Interviewer: What is the target?

Designer: A cysteine-rich CPCC domain-containing protein from Paenibacillaceae, or possibly one domain of it.

Interviewer: The target sequence is MPKTCLPCNAFFYENICEHCLNPDADYVEVIEKYKGFEINKYSYDEGYRVDFGTKRSKMVLTVEDARKLIDFR

Our starting antibody Fv, numbered sequentially along each chain, is VH: QVQLVQSGAEVKKPGASVKVSCKVSGYSISDISTHWVRQAPGKGLEWMGGFPPNLDKPIYAQKFQGRVTMTEDTSTDTAYMELSSLRSEDTAVYYCATDEPEGTYAKDFGPWGQGTLVTVSS VL: QSVVTQPPSVSAAPGQKVTISCSGSSSNILFAEVSWYQQLPGTAPKLLIYDDDDRPSGIPDRFSGSKSGTSATLGITGLQTGDEADYYCGTLDLSSSEVVFGGGTKLTVL

Computed backbone of the complex, before any changes:
Amino acid sequence: MPKTCLPCNAFFYENICEHCLNPDADYVEVIEKYKGFEINKYSYDEGYRVDFGTKRSKMVLTVEDARKLIDFR
Amino acid sequence: QVQLVQSGAEVKKPGASVKVSCKVSGYSISDISTHWVRQAPGKGLEWMGGFPPNLDKPIYAQKFQGRVTMTEDTSTDTAYMELSSLRSEDTAVYYCATDEPEGTYAKDFGPWGQGTLVTVSS
Amino acid sequence: QSVVTQPPSVSAAPGQKVTISCSGSSSNILFAEVSWYQQLPGTAPKLLIYDDDDRPSGIPDRFSGSKSGTSATLGITGLQTGDEADYYCGTLDLSSSEVVFGGGTKLTVL
């Protein structure tokens, strides 16, 4: 799954965003798409978050727990 | 404006079943998550289960697994909760509730029905 | 015993502030959002706070929510006699995959 550089909002697949060339820039990676929602991993988190569109979930420690948040939406 | 209107009070004997209805207006029931919460006299709120729109089946609280059935009729926008093998401790007010439209995760019960008293007595 | 816990009662005079706690664990409050409900005598519960600290339209800002670690708090300022009710927290318990409510807190306005 591609990563998205948060300052640039640009997709990249390598270790650094080609647009900003900043190795310290925060990013998000789509880990799984589940029932129309993205389960994402942000570079500053140790776990996962669900993207519900206009809102983002709190961090959970496992993809299984992220799926539970989606199932109760 | 979302409204949930429930069926009327019921008196049942132990061992019987009850089916409570919850008519939703203002939304299509297929677009919302409908949940059932009960409250015994003088007691707190107890979640029984729900029917999220993104699942093919309801999720039930473990305590009620095997005794409860939750269904929806999209042609009438009506949710149903059926509880079987009734006992005196099932005497409670049964509420339906739906997700707060602006909420995005974990259960936030915005609109509630008026409640249905179910009395189980011999 | 409730999976999440609340004090059974709190009280304060009109115009004062009260807080109501909801204590949970890493299986619920730490990682799942908390909602708060008001239940006036003889009525259905009413949502006061969702997503830890958001208010639905029509809820005055003297009601507030916060969360720290495994504990959530409902704050009510400018207390009115009409605030006398039972208050419940609710959240998702990730370990059981169930919605859980606290046992409720009776607020008395003296």
């Amino acid at each position: 799954m591609p990563k998205t550089c948060l300052p640039c909002n640009a997709f990249f697949y390598e270790n650094i965003c080609e647009h900003c060339l900043n190795p310290d820039a925060d990013y998000v990676e789509v880990i799984e798409k589940y029932k129309g929602f993205e389960i994402n991993k942000y570079s500053y988190d140790e776990g996962y978050r669900v993207d519900f569109g206009t809102k983002r979930s709190k961090m959970v420690l496992t993809v299984e727990d992220a799926r539970k948040l989606i199932d109760f939406r | 404006q979302v409204q949930l209107v429930q069926s009327g009070a019921e008196v049942k004997k132990p061992g019987a079943s009850v089916k409570v209805s919850c008519k939703v207006s203002g939304y299509s029931i297929s677009d919302i998550s409908t949940h059932w919460v009960r409250q015994a006299p003088g007691k707190g709120l107890e979640w029984m289960g729900g029917f999220p729109p993104n699942l093919d089946k309801p999720i039930y609280a473990q305590k009620f697994q095997g005794r409860v059935t939750m269904t929806e009729d999209t042609s009438t926008d009506t949710a149903y909760m059926e509880l079987s093998s009734l006992r005196s401790e099932d005497t409670a007010v049964y509420y339906c509730a739906t997700d707060e439209p602006e909420g995005t995760y974990a259960k936030d019960f915005g609109p509630w029905g008026q409640g249905t008293l179910v009395t189980v007595s011999s | 015993q409730s999976v999440v816990t609340q004090p059974p009662s709190v009280s304060a005079a009109p115009g004062q502030k009260v807080t109501i706690s909801c204590s949970g664990s890493s299986s619920n409050i730490l990682f799942a959002e908390v909602s708060w409900y008001q239940q006036l005598p003889g009525t259905a519960p009413k949502l006061l706070i969702y997503d830890d600290d958001d208010r639905p339209s029509g809820i005055p800002d003297r009601f507030s929510g916060s969360k720290s670690g495994t504990s959530a708090t409902l704050g009510i300022t400018g207390l009115q006699t009409g605030d006398e009710a039972d208050y419940y927290c609710g959240t998702l318990d990730l370990s059981s995959s169930e919605v859980v409510f606290g046992g409720g807190t009776k607020l008395t306005v003296l």

Where is the site?

Designer: It spans a target helix carrying Asp65, Lys68 and Leu69 through Phe72, the terminal Arg73, and loop residues including Lys35, Phe52, Lys55 and Lys58 through Leu61. All structures and binding effects here come from computation, not measurement.

Interviewer: Take the start as our baseline. What happens with heavy-chain leucine 55 to lysine, in CDR-H2, and lysine 107 to phenylalanine, in CDR-H3?

Designer: The pair is predicted to be tolerated, with no real gain, so the baseline stays. Position 55 still rests against target Asp71, forming no salt bridge. Position 107 keeps touching target Phe72 but loses its hydrogen bond to that backbone. Light-chain Asp54 also loses its salt bridge to target Lys55.

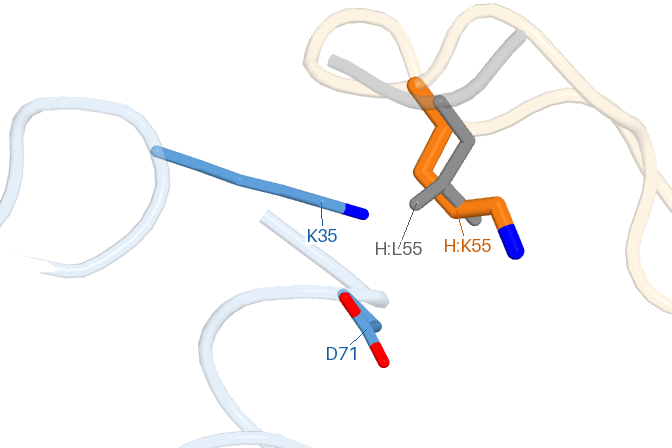
Heavy-chain leucine 55 to lysine near target Lys35 and Asp71, with the old side chain gray, the new orange and target residues blue. The close-ups each come from a single predicted structure, whose polar contacts are dashed; only those that persist from model to model count as bonds in the text.

Interviewer: And heavy-chain lysine 107 to phenylalanine with light-chain phenylalanine 31 to methionine, in CDR-L1?

Designer: The modelled interaction gets much stronger, and this mutant becomes the baseline. Met31 keeps target Val60 and Leu61 while releasing Met59. Heavy-chain Tyr105 joins Phe107 against target Phe72, and light-chain Leu94 reaches target Leu69. Aromatic packing and a flexible methionine plausibly suit these hydrophobic patches, but Phe107 brought no net gain with its previous partner, so the credit belongs to the pair.

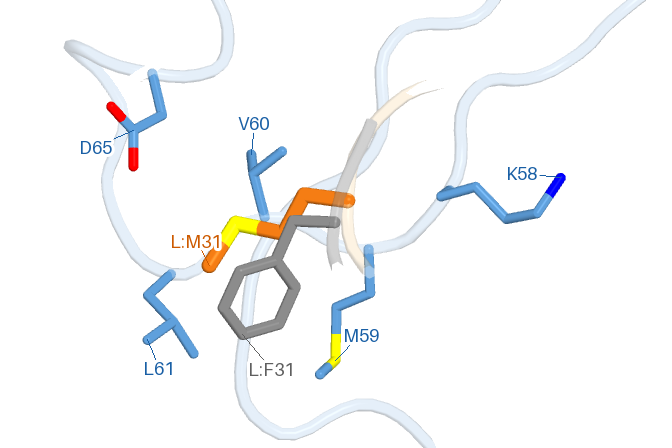
Light-chain phenylalanine 31 to methionine, with target Met59, Val60 and Leu61.

Interviewer: What about light-chain leucine 92 to aspartate and leucine 94 to valine, both in CDR-L3?

Designer: They are predicted to be severely damaging and are dropped. The mutant cannot be placed reliably on the target. In the baseline, Leu92 meets target Phe72, while Leu94 lies along target Asp65, Lys68 and Leu69. Burying a charge beside an aromatic ring could be costly, as could shortening the other side chain.

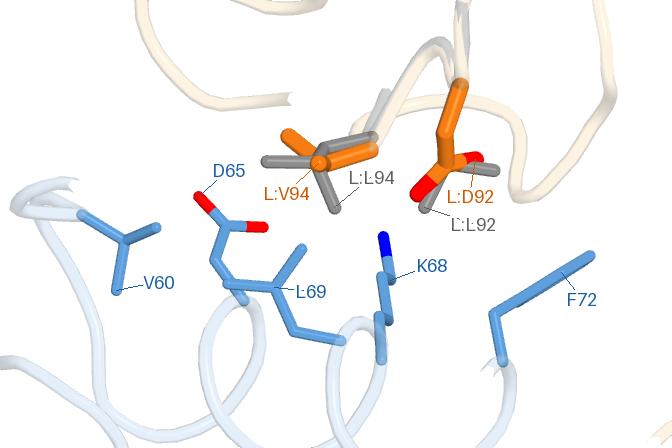
Light-chain leucine 92 to aspartate and leucine 94 to valine, overlaid on the earlier pose near target Lys68, Leu69 and Phe72.

Interviewer: How do heavy-chain asparagine 54 to isoleucine and light-chain serine 97 to threonine fare?

Designer: This mutant is expected to be a stronger binder, and both mutations enter the baseline. In CDR-H2, Asn54 hydrogen-bonded with target Lys35, Ile70 and Arg73; Ile54 instead nestles against Lys35, Phe37, Ile70 and Asp71. In CDR-L3, Thr97 settles onto target Lys68, which serine only grazed. Added nonpolar contact may outweigh the lost hydrogen bonds.

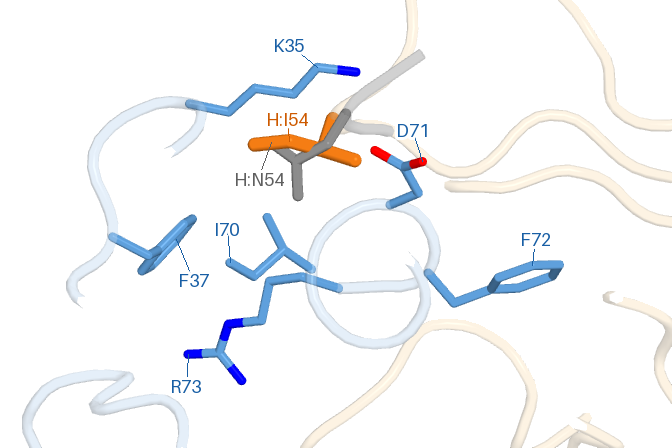
Heavy-chain asparagine 54 to isoleucine, with target Lys35, Phe37, Ile70 and Asp71.

Interviewer: Suppose we try heavy-chain proline 53 to threonine and light-chain serine 95 to proline.

Designer: The modelled interaction is essentially unchanged, and neither is kept. Before and after, position 53 only brushes target Arg73, and position 95 only brushes target Lys68. Such peripheral residues probably have little to gain or lose.

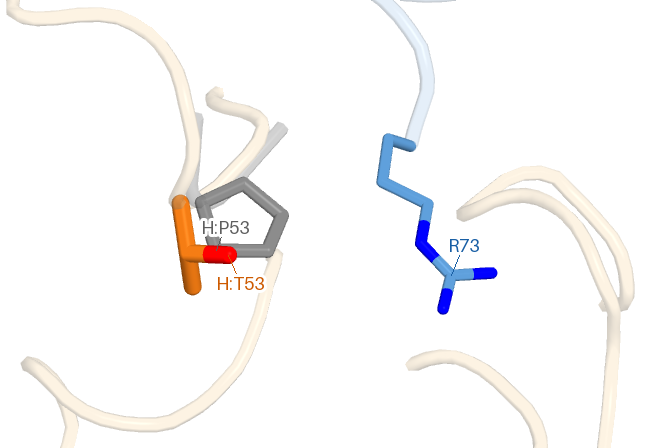
Heavy-chain proline 53 to threonine beside target Arg73.

Interviewer: What of heavy-chain leucine 55 to alanine with light-chain aspartate 51 to glutamate, in CDR-L2?

Designer: Both together are predicted to be tolerated, leaving the baseline in place. Alanine gives up most contact with target Asp71, while glutamate preserves the salt bridge to target Lys55. New salt bridges link heavy-chain Asp56 to target Lys35 and light-chain Glu33 to target Lys55, but heavy-chain Glu102 loses its backbone hydrogen bond to the latter. These shifts may cancel.

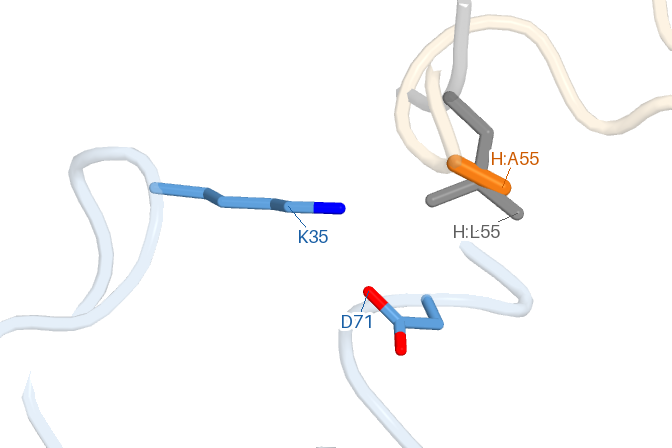
Heavy-chain leucine 55 to alanine, with target Lys35 and Asp71.

Interviewer: And heavy-chain proline 52 to valine with glycine 103 to leucine?

Designer: Expect a far weaker binder; the baseline stands. Valine loses proline's contact with target Phe72. Glycine sat lightly against target Lys55 and Arg73, and leucine finds no steady partner. Its CDR-H3 neighbours suffer too: Glu102 loses its hydrogen bond, and Thr104 leaves target Phe52 and Lys55. The bulky leucine may distort that loop, though valine could share the blame.

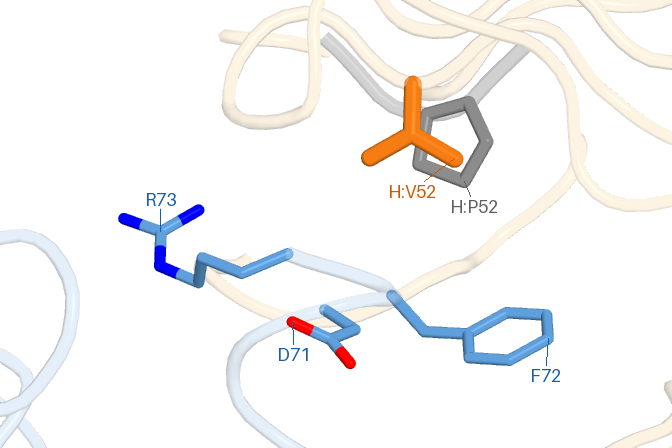
Heavy-chain proline 52 to valine, with target Asp71, Phe72 and Arg73.

Interviewer: What comes of heavy-chain isoleucine 54 to leucine and light-chain threonine 97 to isoleucine?

Designer: The modelled interaction gets weaker, so we discard them. Leu54 keeps target Ile70, gains Arg73 and bonds to Lys35 through its backbone, but stops packing against Phe37 and Asp71. Ile97 adds target Phe72, yet heavy-chain Trp47 loses that ring and light-chain Met31 loses target Leu61. Shape seems to matter beyond hydrophobicity.

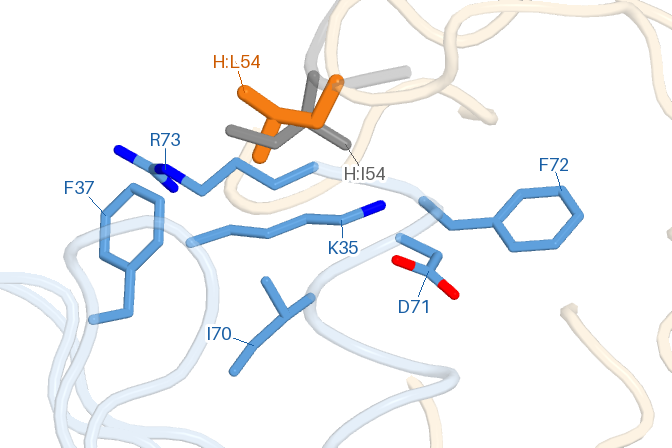
Heavy-chain isoleucine 54 to leucine, with target Lys35, Phe37, Ile70 and Arg73.

Interviewer: How about heavy-chain threonine 104 to serine and light-chain aspartate 52 to tyrosine?

Designer: That combination is predicted to be very damaging and is not adopted. Thr104 fits against target Phe52 and Lys55, with a backbone hydrogen bond to Arg73; serine, lacking the methyl group, scarcely reaches them. Tyrosine touches target Lys58 but cannot replace aspartate's salt bridge. Either loss could explain the fall.

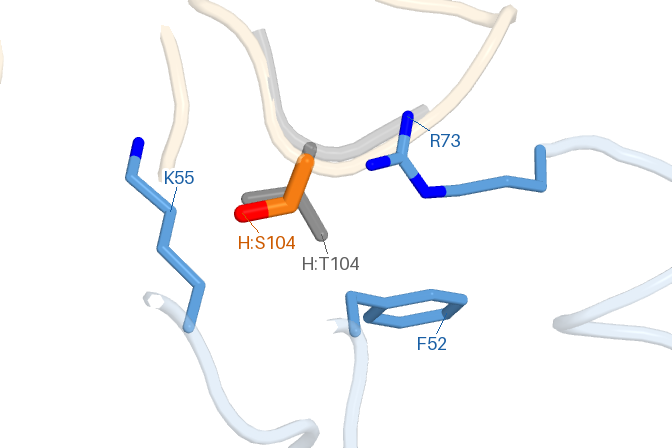
Heavy-chain threonine 104 to serine, with target Phe52, Lys55 and Arg73.

Interviewer: And heavy-chain leucine 55 to alanine with glycine 103 to alanine?

Designer: Predicted binding holds about level, and we keep the baseline. Ala55 again mostly releases target Asp71, suggesting that contact contributes little. Ala103 skims target Lys55 and Arg73 as glycine did, so a small side chain appears to fit there.

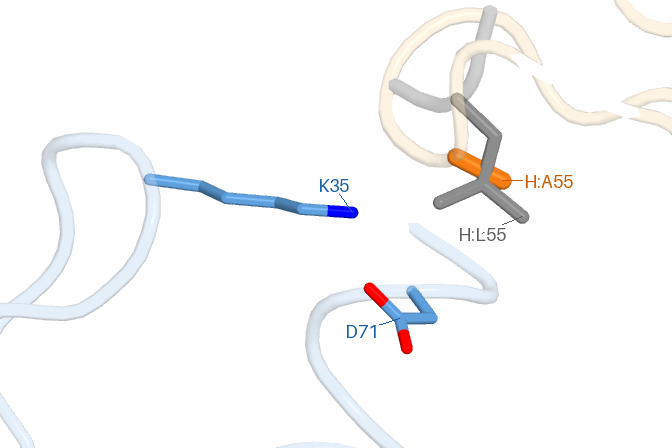
Heavy-chain leucine 55 to alanine near target Lys35 and Asp71.

Interviewer: What happens with heavy-chain proline 52 to leucine and light-chain alanine 32 to valine?

Designer: These are predicted to be advantageous, giving a new baseline. Leu52 retains the contact with target Phe72, and Val32 just reaches target Lys58 and Leu69, where alanine had no steady contact. Heavy-chain Ile54 gains target Arg73, and light-chain Glu33 packs against target Lys58. The larger side chains may tighten the fit, although the contacts don't reveal which matters more.

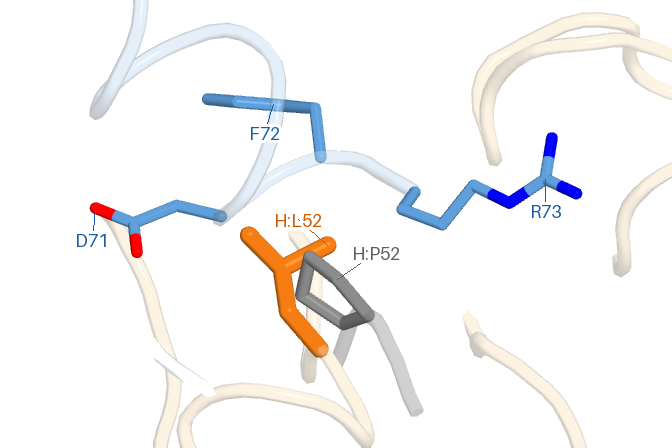
Heavy-chain proline 52 to leucine, with target Asp71, Phe72 and Arg73.

Interviewer: What about heavy-chain threonine 104 to histidine and light-chain methionine 31 to leucine?

Designer: The mutant is expected to be a weaker binder and is set aside. Histidine preserves threonine's contacts, but heavy-chain Glu102 loses its bond to target Lys55 and Tyr105 leaves target Phe72. Leu31 loses target Leu61 and only grazes Val60. Branched leucine may not reach as methionine does, or histidine may shift CDR-H3.

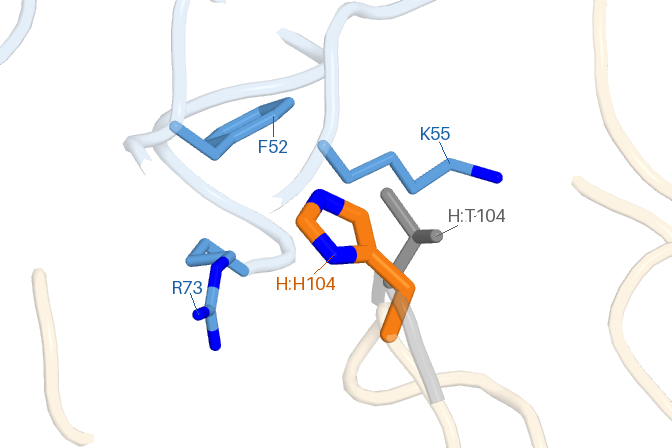
Heavy-chain threonine 104 to histidine, with target Phe52, Lys55 and Arg73.

Interviewer: And heavy-chain leucine 52 to isoleucine with isoleucine 54 to glutamine?

Designer: They are predicted to be tolerated without improving on the baseline, which stays. Ile52 still meets target Phe72. Gln54 loses target Ile70 but keeps Asp71 and Arg73, and its backbone bonds to Lys35. Position 54 apparently need not be strictly hydrophobic.

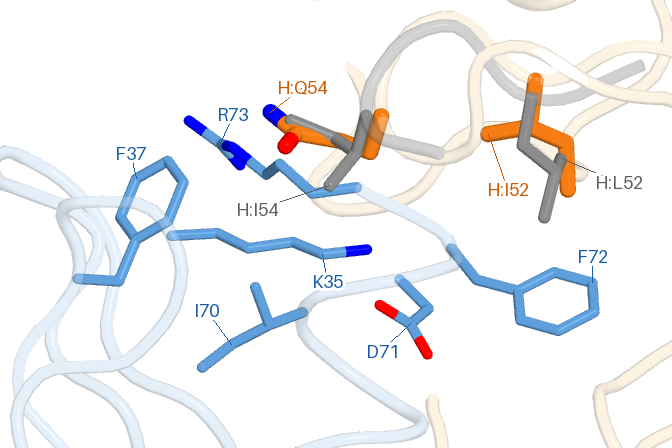
Heavy-chain leucine 52 to isoleucine and isoleucine 54 to glutamine, with target Lys35, Ile70, Phe72 and Arg73.

Interviewer: How do heavy-chain glutamate 102 to tryptophan and light-chain leucine 94 to tyrosine do?

Designer: The modelled interaction gets far weaker, and both are dropped. No trustworthy arrangement of the complex emerges. In the baseline, Glu102 bonds through its backbone to target Lys55, and Leu94 fits along the target helix. Large rings might crowd either spot, and tryptophan also removes a negative charge near a lysine.

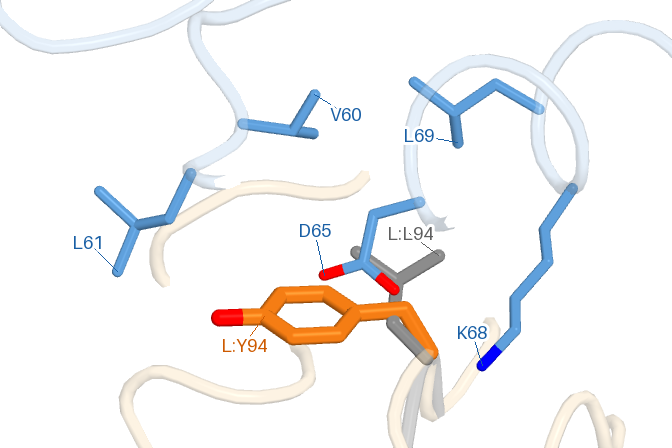
Light-chain leucine 94 to tyrosine, overlaid on the earlier pose near target Asp65, Lys68 and Leu69.

Interviewer: What of heavy-chain leucine 55 to valine and tyrosine 105 to serine?

Designer: The pair is predicted to be damaging, so the baseline holds. Val55 still touches target Asp71. Tyr105 spanned target Phe52, Leu69 and Phe72, whereas serine only skims Phe72 and Arg73. Since position 55 accepted other substitutions, the missing ring is the likelier cause.

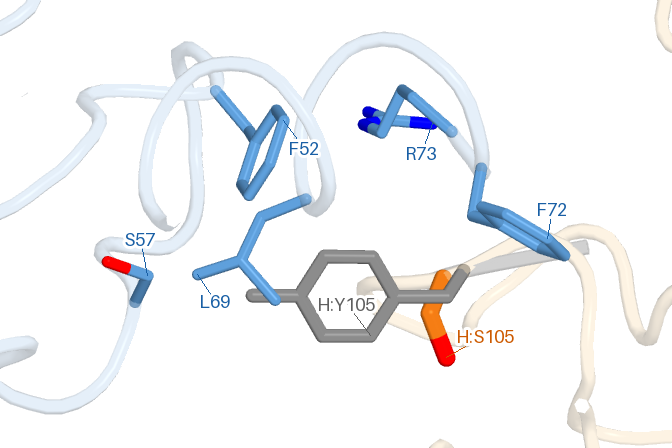
Heavy-chain tyrosine 105 to serine, with target Phe52, Leu69 and Phe72.

Interviewer: Which design is best overall?

Designer: The one carrying heavy-chain Leu52, Ile54 and Phe107 with light-chain Met31, Val32 and Thr97. It is expected to be a far stronger binder than the start, with a confidently modelled interface: VH: QVQLVQSGAEVKKPGASVKVSCKVSGYSISDISTHWVRQAPGKGLEWMGGFLPILDKPIYAQKFQGRVTMTEDTSTDTAYMELSSLRSEDTAVYYCATDEPEGTYAFDFGPWGQGTLVTVSS VL: QSVVTQPPSVSAAPGQKVTISCSGSSSNILMVEVSWYQQLPGTAPKLLIYDDDDRPSGIPDRFSGSKSGTSATLGITGLQTGDEADYYCGTLDLSSTEVVFGGGTKLTVL

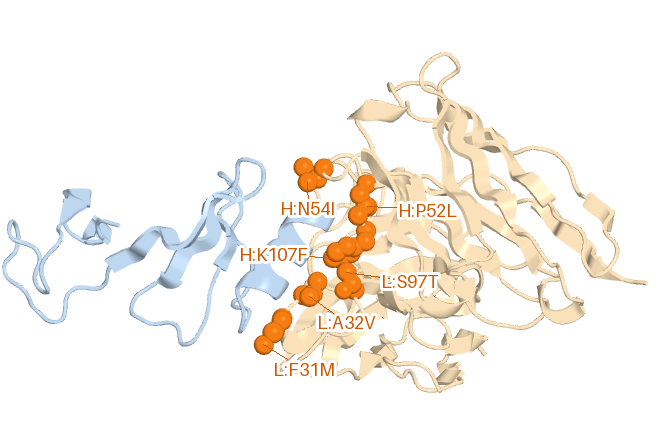
The final complex, target pale blue and binder pale orange, with side chains that differ from the start as orange spheres.

Interviewer: So what does this target want?

Designer: The predictions favor hydrophobic side chains around target Phe72: heavy-chain Leu52, Ile59, Tyr105 and Phe107, and light-chain Leu92. They favor light-chain Leu94 and Thr97 along the helix, Met31 against target Val60 and Leu61, and acidic light-chain residues 33, 51 and 52 facing target Lys55 and Lys58. On the heavy chain, threonine suits position 104, isoleucine or glutamine suits 54, and 55 is permissive.

Because mutations come in pairs, the warnings are inferences. The predictions argue against bulk at heavy-chain 102 and 103, shrinking heavy-chain 104 or 105, charging light-chain 92, resizing light-chain 94, and removing the acid at light-chain 52.